# Fitting a minibinder to the helical face of a calponin-homology domain

A surface rich in methionine poses an awkward chemical problem. Its side chains are flexible and offer little hydrogen bonding, so a partner has to recognise it largely by shape. The target here, a calponin-homology (CH) domain-containing protein from Euteleostomi, presented such a surface, with Met75, Met82 and Met86 lying along a helical stretch beside Phe78 and Ala79.

Target sequence: MRLTDKTISTSLPVVDLIDAIQPGSINYDLVKTGSLSDEDKHENAKYAVSMARRIGARVYALPDDLVEVKPKMVMTVFACLMGRGMKV

Starting design, a 90-residue minibinder: SNSSSVVLIFLIWLDKDDNIEGVMVLNPSFDDYEEVEVKNKKDLKKLIKKAKKKAKKEAKKKGYKKVTIKKKKYKMKYLTPILVAIIFEN

A model of the two together, with the target as the first chain:
Amino acid sequence: MRLTDKTISTSLPVVDLIDAIQPGSINYDLVKTGSLSDEDKHENAKYAVSMARRIGARVYALPDDLVEVKPKMVMTVFACLMGRGMKV
Amino acid sequence: SNSSSVVLIFLIWLDKDDNIEGVMVLNPSFDDYEEVEVKNKKDLKKLIKKAKKKAKKEAKKKGYKKVTIKKKKYKMKYLTPILVAIIFEN
């Protein structure tokens, strides 16, 4: 999977990063994969933002920011998560 | 910590073949960023070295004792994200 707007809009890179930071934190039964509808993408984004906050990343992006791939908001989500994983 | 301050952050994405997918440079507030085209790891190392040299000059002006680099690599299914932070320390 390449990091593209198409893959980012699924929120799977964000979800996978959360699990890499805190293994076992993601319940993958709740994560939609494969051919995703817009509703599937939105549900993944809601879960991703919720879990990012739950593991201590202070993200203020909205789920739609991920689905629409707003560049600035997507970047802040990755930066907050990766910073939380480093504990700086 | 009261004794350290993050100055600059590199977000680096590697693919499964260890090739660079992308490099972005951010300030610590995450409200401004620059996407940087980097062809290979050698050029990436040079870019980070230049940033560290610049940070050392700034640290001296601001009264910090030294500049350190912290690095964290994450494992994902198809990509390897790496965060590199340049930090002022007292």

The binder met this face mainly through its β-strands and loops. Each trial made one swap in the best design so far, called the reference. All structures and effects described here were computed by structure prediction, and real binding may differ.

## The strands over the target's helices

The first trial, L83V, probably made a poorer binder, according to the prediction. In strand 5 of the binder, Leu83 had rested against the target's Met82 and Met86. Valine is shorter and branches closer to the backbone, so it may have fitted them less well, but the variant could not be placed reliably enough to tell.

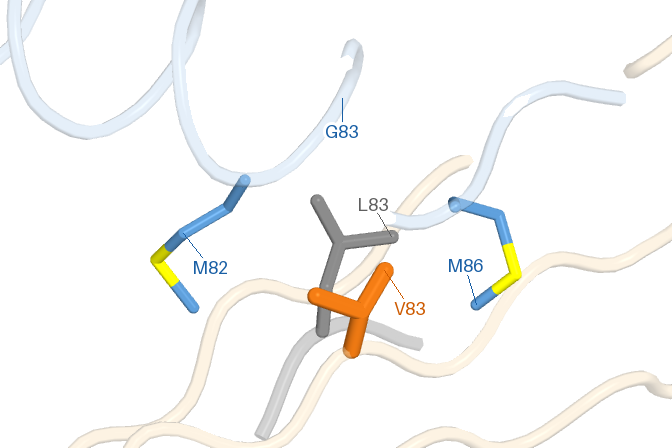
L83V near the target's Met82, Gly83 and Met86, with the old side chain gray, the new one orange and target residues blue. Only one of the repeated predictions is pictured each time, with dashes for its possible hydrogen bonds; the text counts only contacts that most of the models share.

The swap L11A was predicted to weaken binding. From strand 1, the binder's Leu11 had covered the target's Ala79 and Met82. Cutting it back to a methyl group presumably removed useful nonpolar surface, although here too the position of the variant was uncertain.

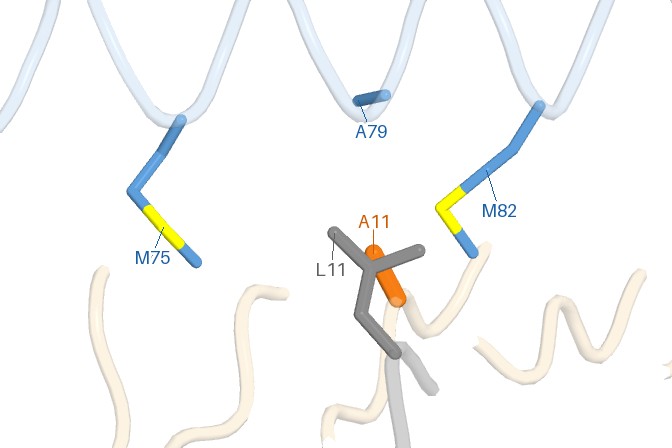
L11A beside the target's Met75, Ala79 and Met82.

Predicted affinity rose greatly with W13L, and this design became the reference. Trp13, also in the binder's strand 1, had touched the target's Leu3 and Phe78. Leucine kept Phe78 and met Met75, and the whole binder shifted. Its Leu11 gained the target's Met75, its Leu26 gained Ala79, and its Tyr33 moved from Met75 to Thr76, while its Glu21 lost a salt bridge to the target's Arg2. The bulky indole may have kept the sheet from settling onto the helix.

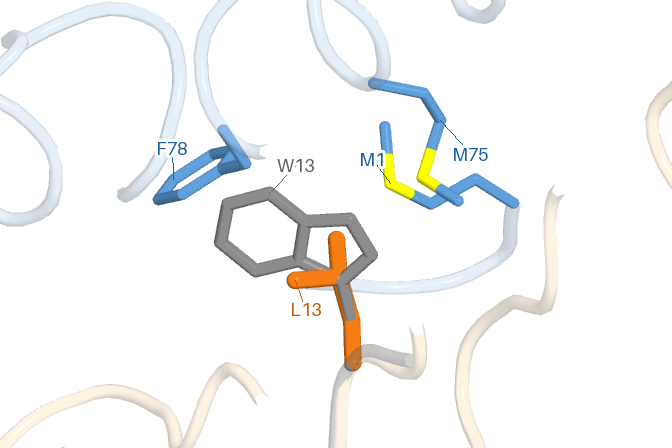
W13L with the target's Met1, Met75 and Phe78, the old binder laid onto the new pose.

P81Q seemed to hurt predicted binding severely. The binder's Pro81, in strand 5, had sat against the target's Leu17 and Met82, and no dependable arrangement emerged with glutamine. The swap both introduced a polar amide at a nonpolar spot and removed the ring that restrains the backbone, and either could have contributed.

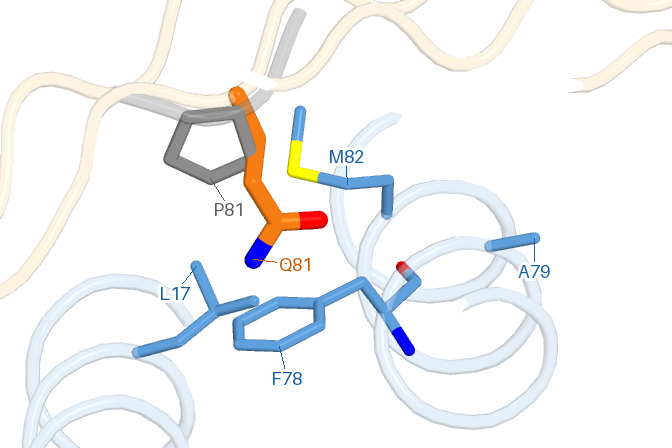
P81Q laid onto the earlier design's pose, with the target's Leu17, Phe78, Ala79 and Met82.

## The rim of the site

When K71A was modelled, binding appeared essentially unaffected, and the reference was kept. Both lysine and alanine at this position in the binder's strand 4 only grazed the target's Met86, so there was apparently little to lose.

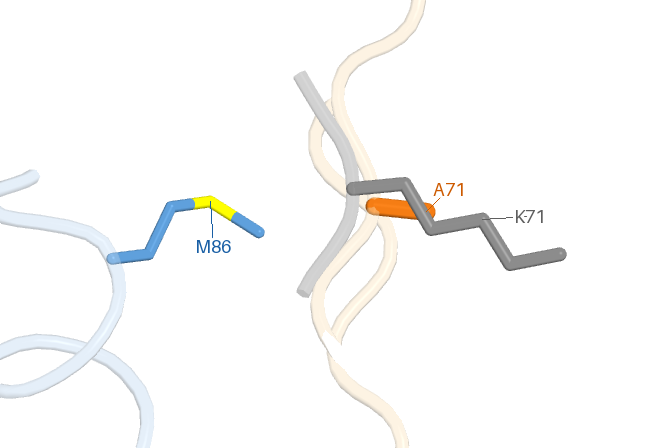
K71A near the target's Met86.

E21L gave what was probably a better binder in the model, and it was carried forward alongside W13L. Since the shift, Glu21 in the binder's strand 2 had lain against the target's Leu3 without its salt bridge. Leucine touched both Leu3 and Arg2, and its backbone formed a hydrogen bond with that of Arg2. A nonpolar side chain plausibly suited this spot better than an unpaired carboxylate.

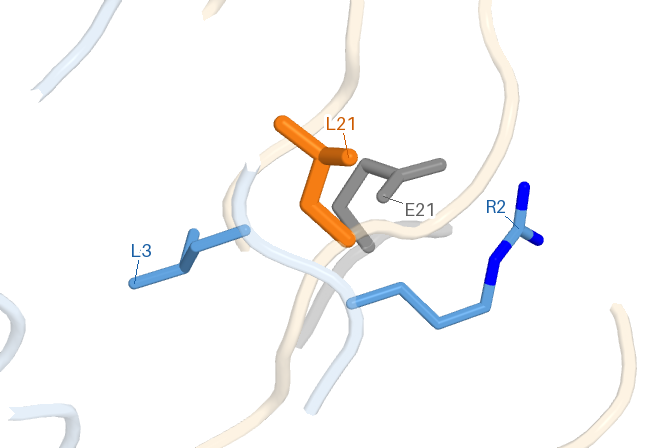
E21L beside the target's Arg2 and Leu3.

F30L weakened the computed binding. From a binder loop, Phe30 had lain over the target's Ala79 and Cys80, whereas leucine left both and merely brushed the target's Tyr60. The binder's Leu21 also lost its packing against the target's Arg2. Small residues leave a shallow patch on a helix, which a broad aromatic ring probably covered better.

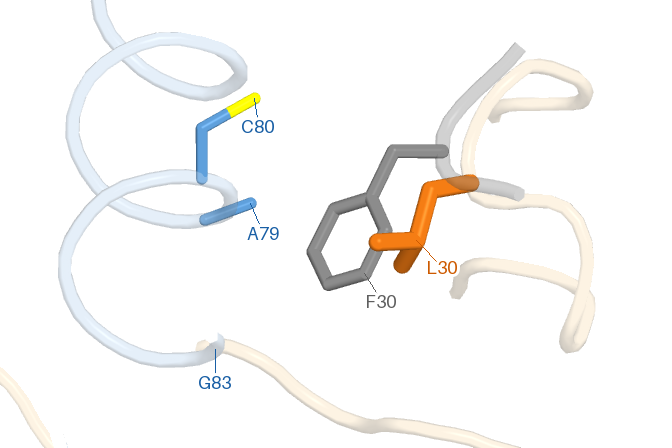
F30L with the target's Ala79, Cys80 and Gly83.

## Strands 4 and 5 around the target's Met82 and Met86

Relative to the reference, predicted affinity decreased after K70L. Lys70, in the binder's strand 4, had lain against the target's Met86, and leucine did the same, so the contacts did not explain the loss. Lysine may have suited this edge because it offers a hydrocarbon stem while its charge stays in water.

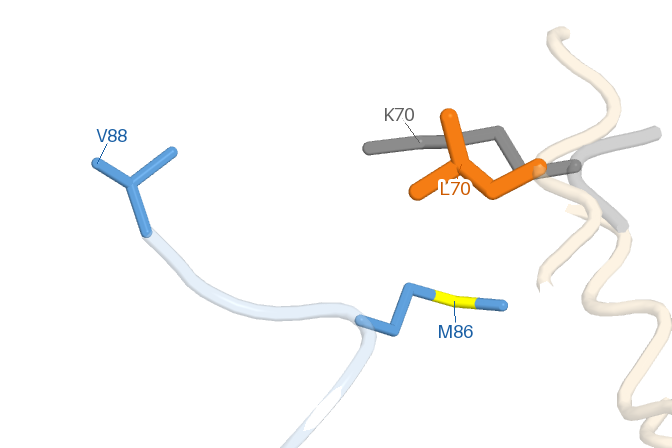
K70L near the target's Met86 and Val88.

L83W also seemed to harm binding in the model. Tryptophan kept the target's Met82 and Met86 and added Ala79 and Gly83, while the binder's Leu11 gained Met82. However, the binder's Phe30 lost the target's Ala79, and the binder's Lys72 lost Met82. The large ring seems to have won its contacts at its neighbours' expense.

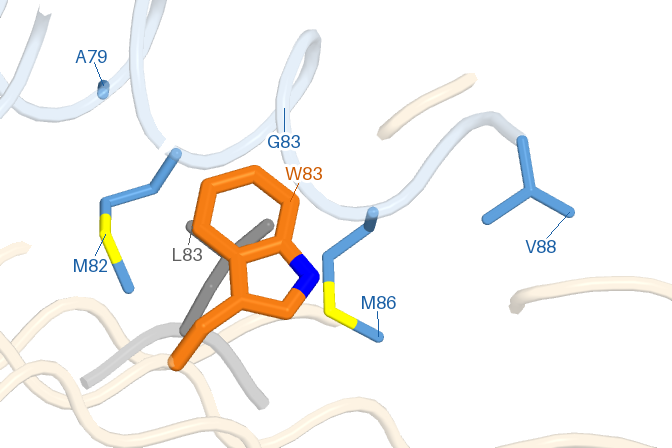
L83W among the target's Ala79, Met82, Gly83, Met86 and Val88.

The modelled swap P81L appeared to impair binding greatly. Leucine retained proline's partners on the target, Leu17 and Met82, and added Phe78. Meanwhile the binder's Tyr33 moved from the target's Thr76 to Met75, and the binder's Lys72 lost Met82. Since a nonpolar replacement fared as poorly as glutamine, proline's compact shape or backbone restraint probably mattered more than polarity alone.

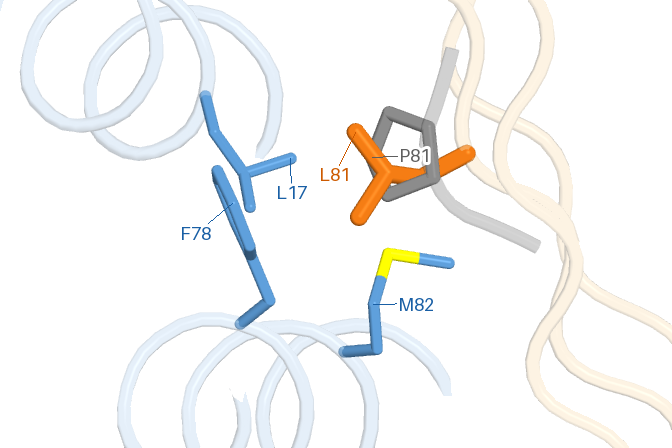
P81L against the target's Leu17, Phe78 and Met82.

K70Y was, by prediction, probably a worse binder. Tyrosine reached the target's Gly85 as well as Met86, and the binder's Phe30 gained Gly83 and Met86. Nearer the centre, the binder's Leu11 lost the target's Met75, its Leu13 lost Phe78, and its Tyr33 exchanged Thr76 for Met75. Gains at the edge apparently failed to repay this disturbance.

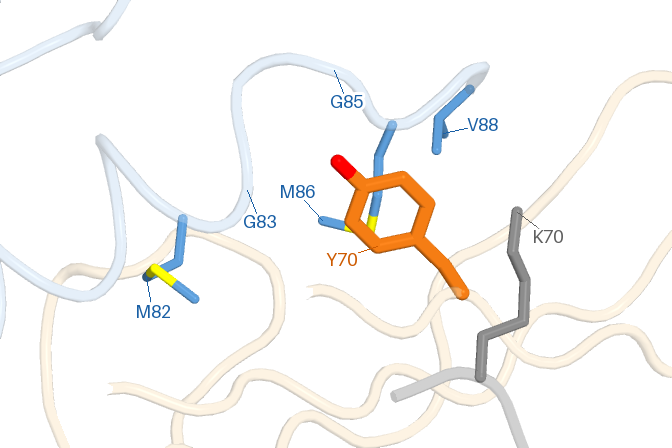
K70Y with the target's Met82, Gly83, Gly85, Met86 and Val88.

K70V was likewise expected to weaken binding. Valine still touched the target's Met86, although the binder's Tyr78 lost the target's Pro13. Uncharged side chains of quite different sizes had now all trailed lysine, which suggested that its charge or flexibility was useful.

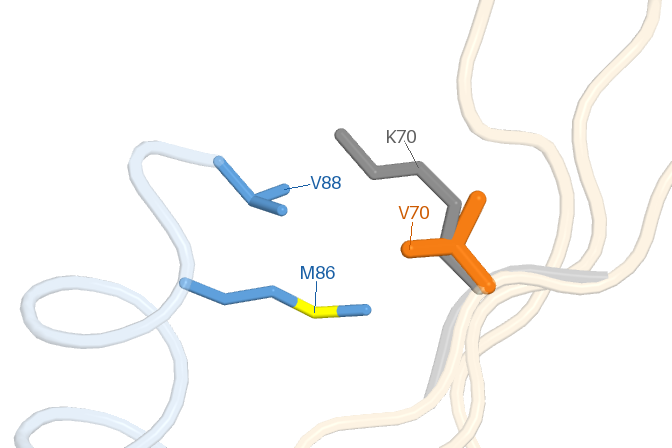
K70V near the target's Met86 and Val88.

Computed affinity fell sharply with P81W, and the variant could not be positioned with any certainty. An indole was probably too large for the space that the binder's proline occupied against the target's Leu17 and Met82. As with glutamine and leucine, the backbone restraint was also gone.

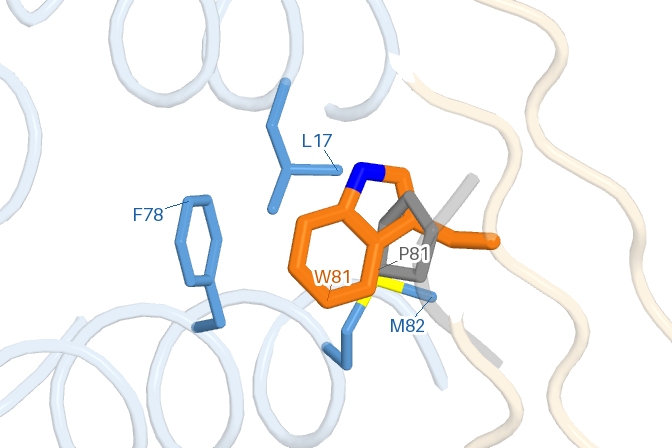
P81W with the target's Leu17, Phe78 and Met82.

L83R seemed detrimental to predicted binding. Arginine lay along the target's Met82, Gly83 and Met86, and the binder's Leu11 gained Met82. Yet the binder's Lys70 and Lys72 both lost the target's Met86, and its Phe30 lost Ala79. A long cationic side chain may have crowded or repelled the nearby lysines.

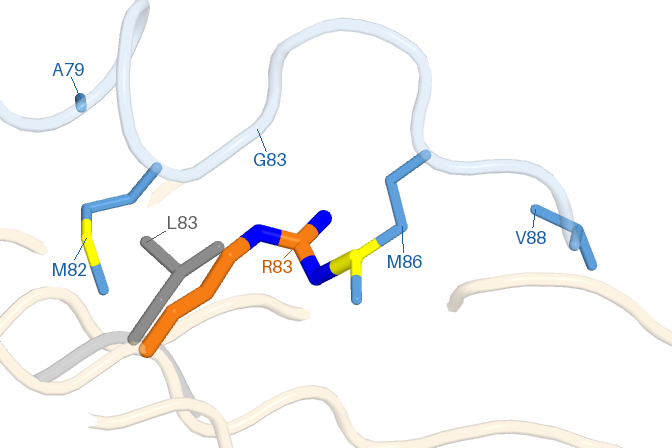
L83R among the target's Ala79, Met82, Gly83, Met86 and Val88.

In the model of L83T, binding again appeared impaired. Threonine kept the target's Met82 and Met86, the binder's Leu11 and Leu13 gained Met82, and its Asp31 formed a salt bridge with the target's Arg58. Against this, the binder's Leu11 lost the target's Met75 and Phe78, and its Leu26 lost Ala79. The new ion pair apparently did not compensate for poorer central packing.

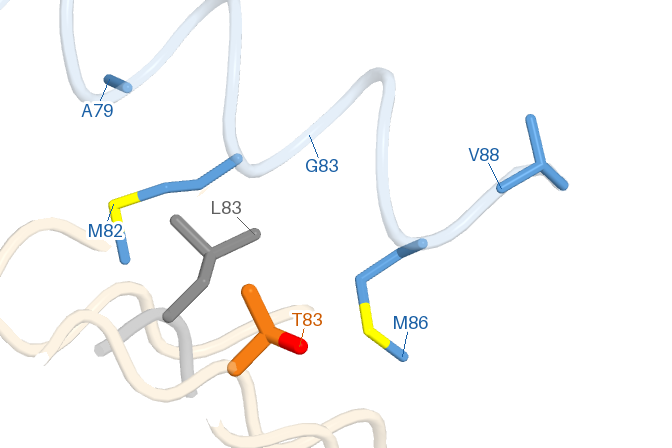
L83T with the target's Ala79, Met82, Gly83, Met86 and Val88.

L83A, too, probably made a weaker binder in the prediction. Alanine reached the target's Met82 but not Met86, which the binder's Lys70 also lost. With smaller, larger and polar replacements all behind it, leucine seemed the best match for spanning these methionines without disturbing its neighbours.

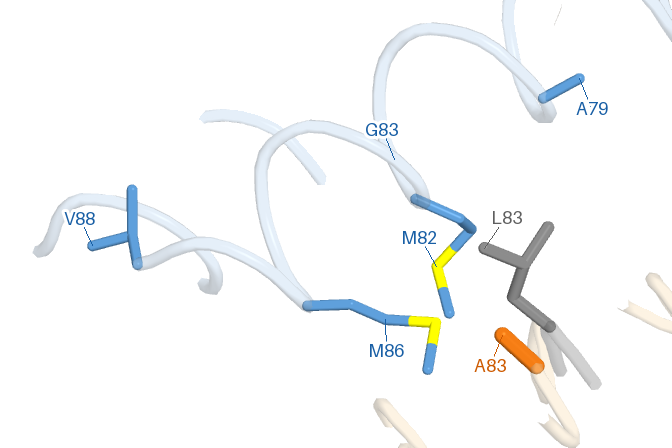
L83A with the target's Ala79, Met82, Gly83, Met86 and Val88.

## Strand 3 and the target's Pro71 to Met75

E35L was predicted to improve binding and became the reference. Glu35, in the binder's strand 3, had only skimmed the target's Met1, Pro71 and Lys72. Leucine settled against the target's Pro71, Lys72 and Met75, and the binder's Leu11 gained Met82. The proline ring, lysine stem and methionine together form a nonpolar patch, which a leucine could plausibly use better than a carboxylate.

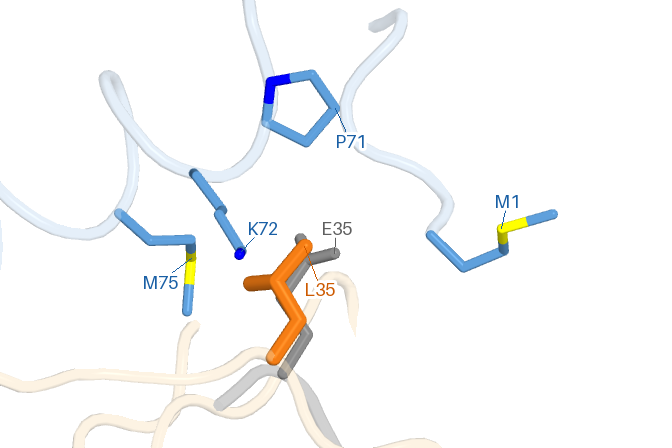
E35L with the target's Met1, Pro71, Lys72 and Met75.

## What the target asks of a binder

The best design overall combined W13L, E21L and E35L. It was predicted to bind far better than the starting design, and its interface was modelled with confidence.

Final design: SNSSSVVLIFLILLDKDDNILGVMVLNPSFDDYELVEVKNKKDLKKLIKKAKKKAKKEAKKKGYKKVTIKKKKYKMKYLTPILVAIIFEN

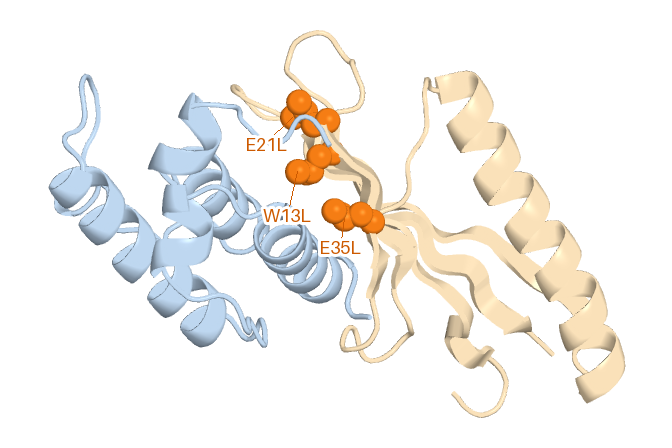
The final complex, with the target pale blue, the binder pale orange and side chains that differ from the start as orange spheres.

The predictions favoured medium-sized nonpolar side chains along the target's methionine-rich helix. The binder's Leu11 and Leu13 covered the centre around the target's Met75 and Phe78, its Leu35 extended the cover to Pro71, and its Leu83 spanned Met82 and Met86. Leucine was also preferred to glutamate at binder position 21, although its contacts with the target's Arg2 and Leu3 were not evident in the final interface.

Elsewhere the models favoured keeping the binder's aromatic Phe30 over the target's Ala79 and Cys80, its Lys70 beside Met86, and above all its Pro81 against Leu17, Phe78 and Met82. Binder position 71 tolerated alanine. The binder's Tyr74, Met76, Tyr78 and Leu79 covered the target's neighbouring helical surface, including Pro13 and Leu17, but were never varied.

The predictions argued against tryptophan at binder positions 13, 81 and 83, shortening Leu11 or Leu83, placing polar groups at 83, and making position 70 hydrophobic. Added contacts, even a salt bridge, did not bring better predicted binding when the surrounding packing suffered.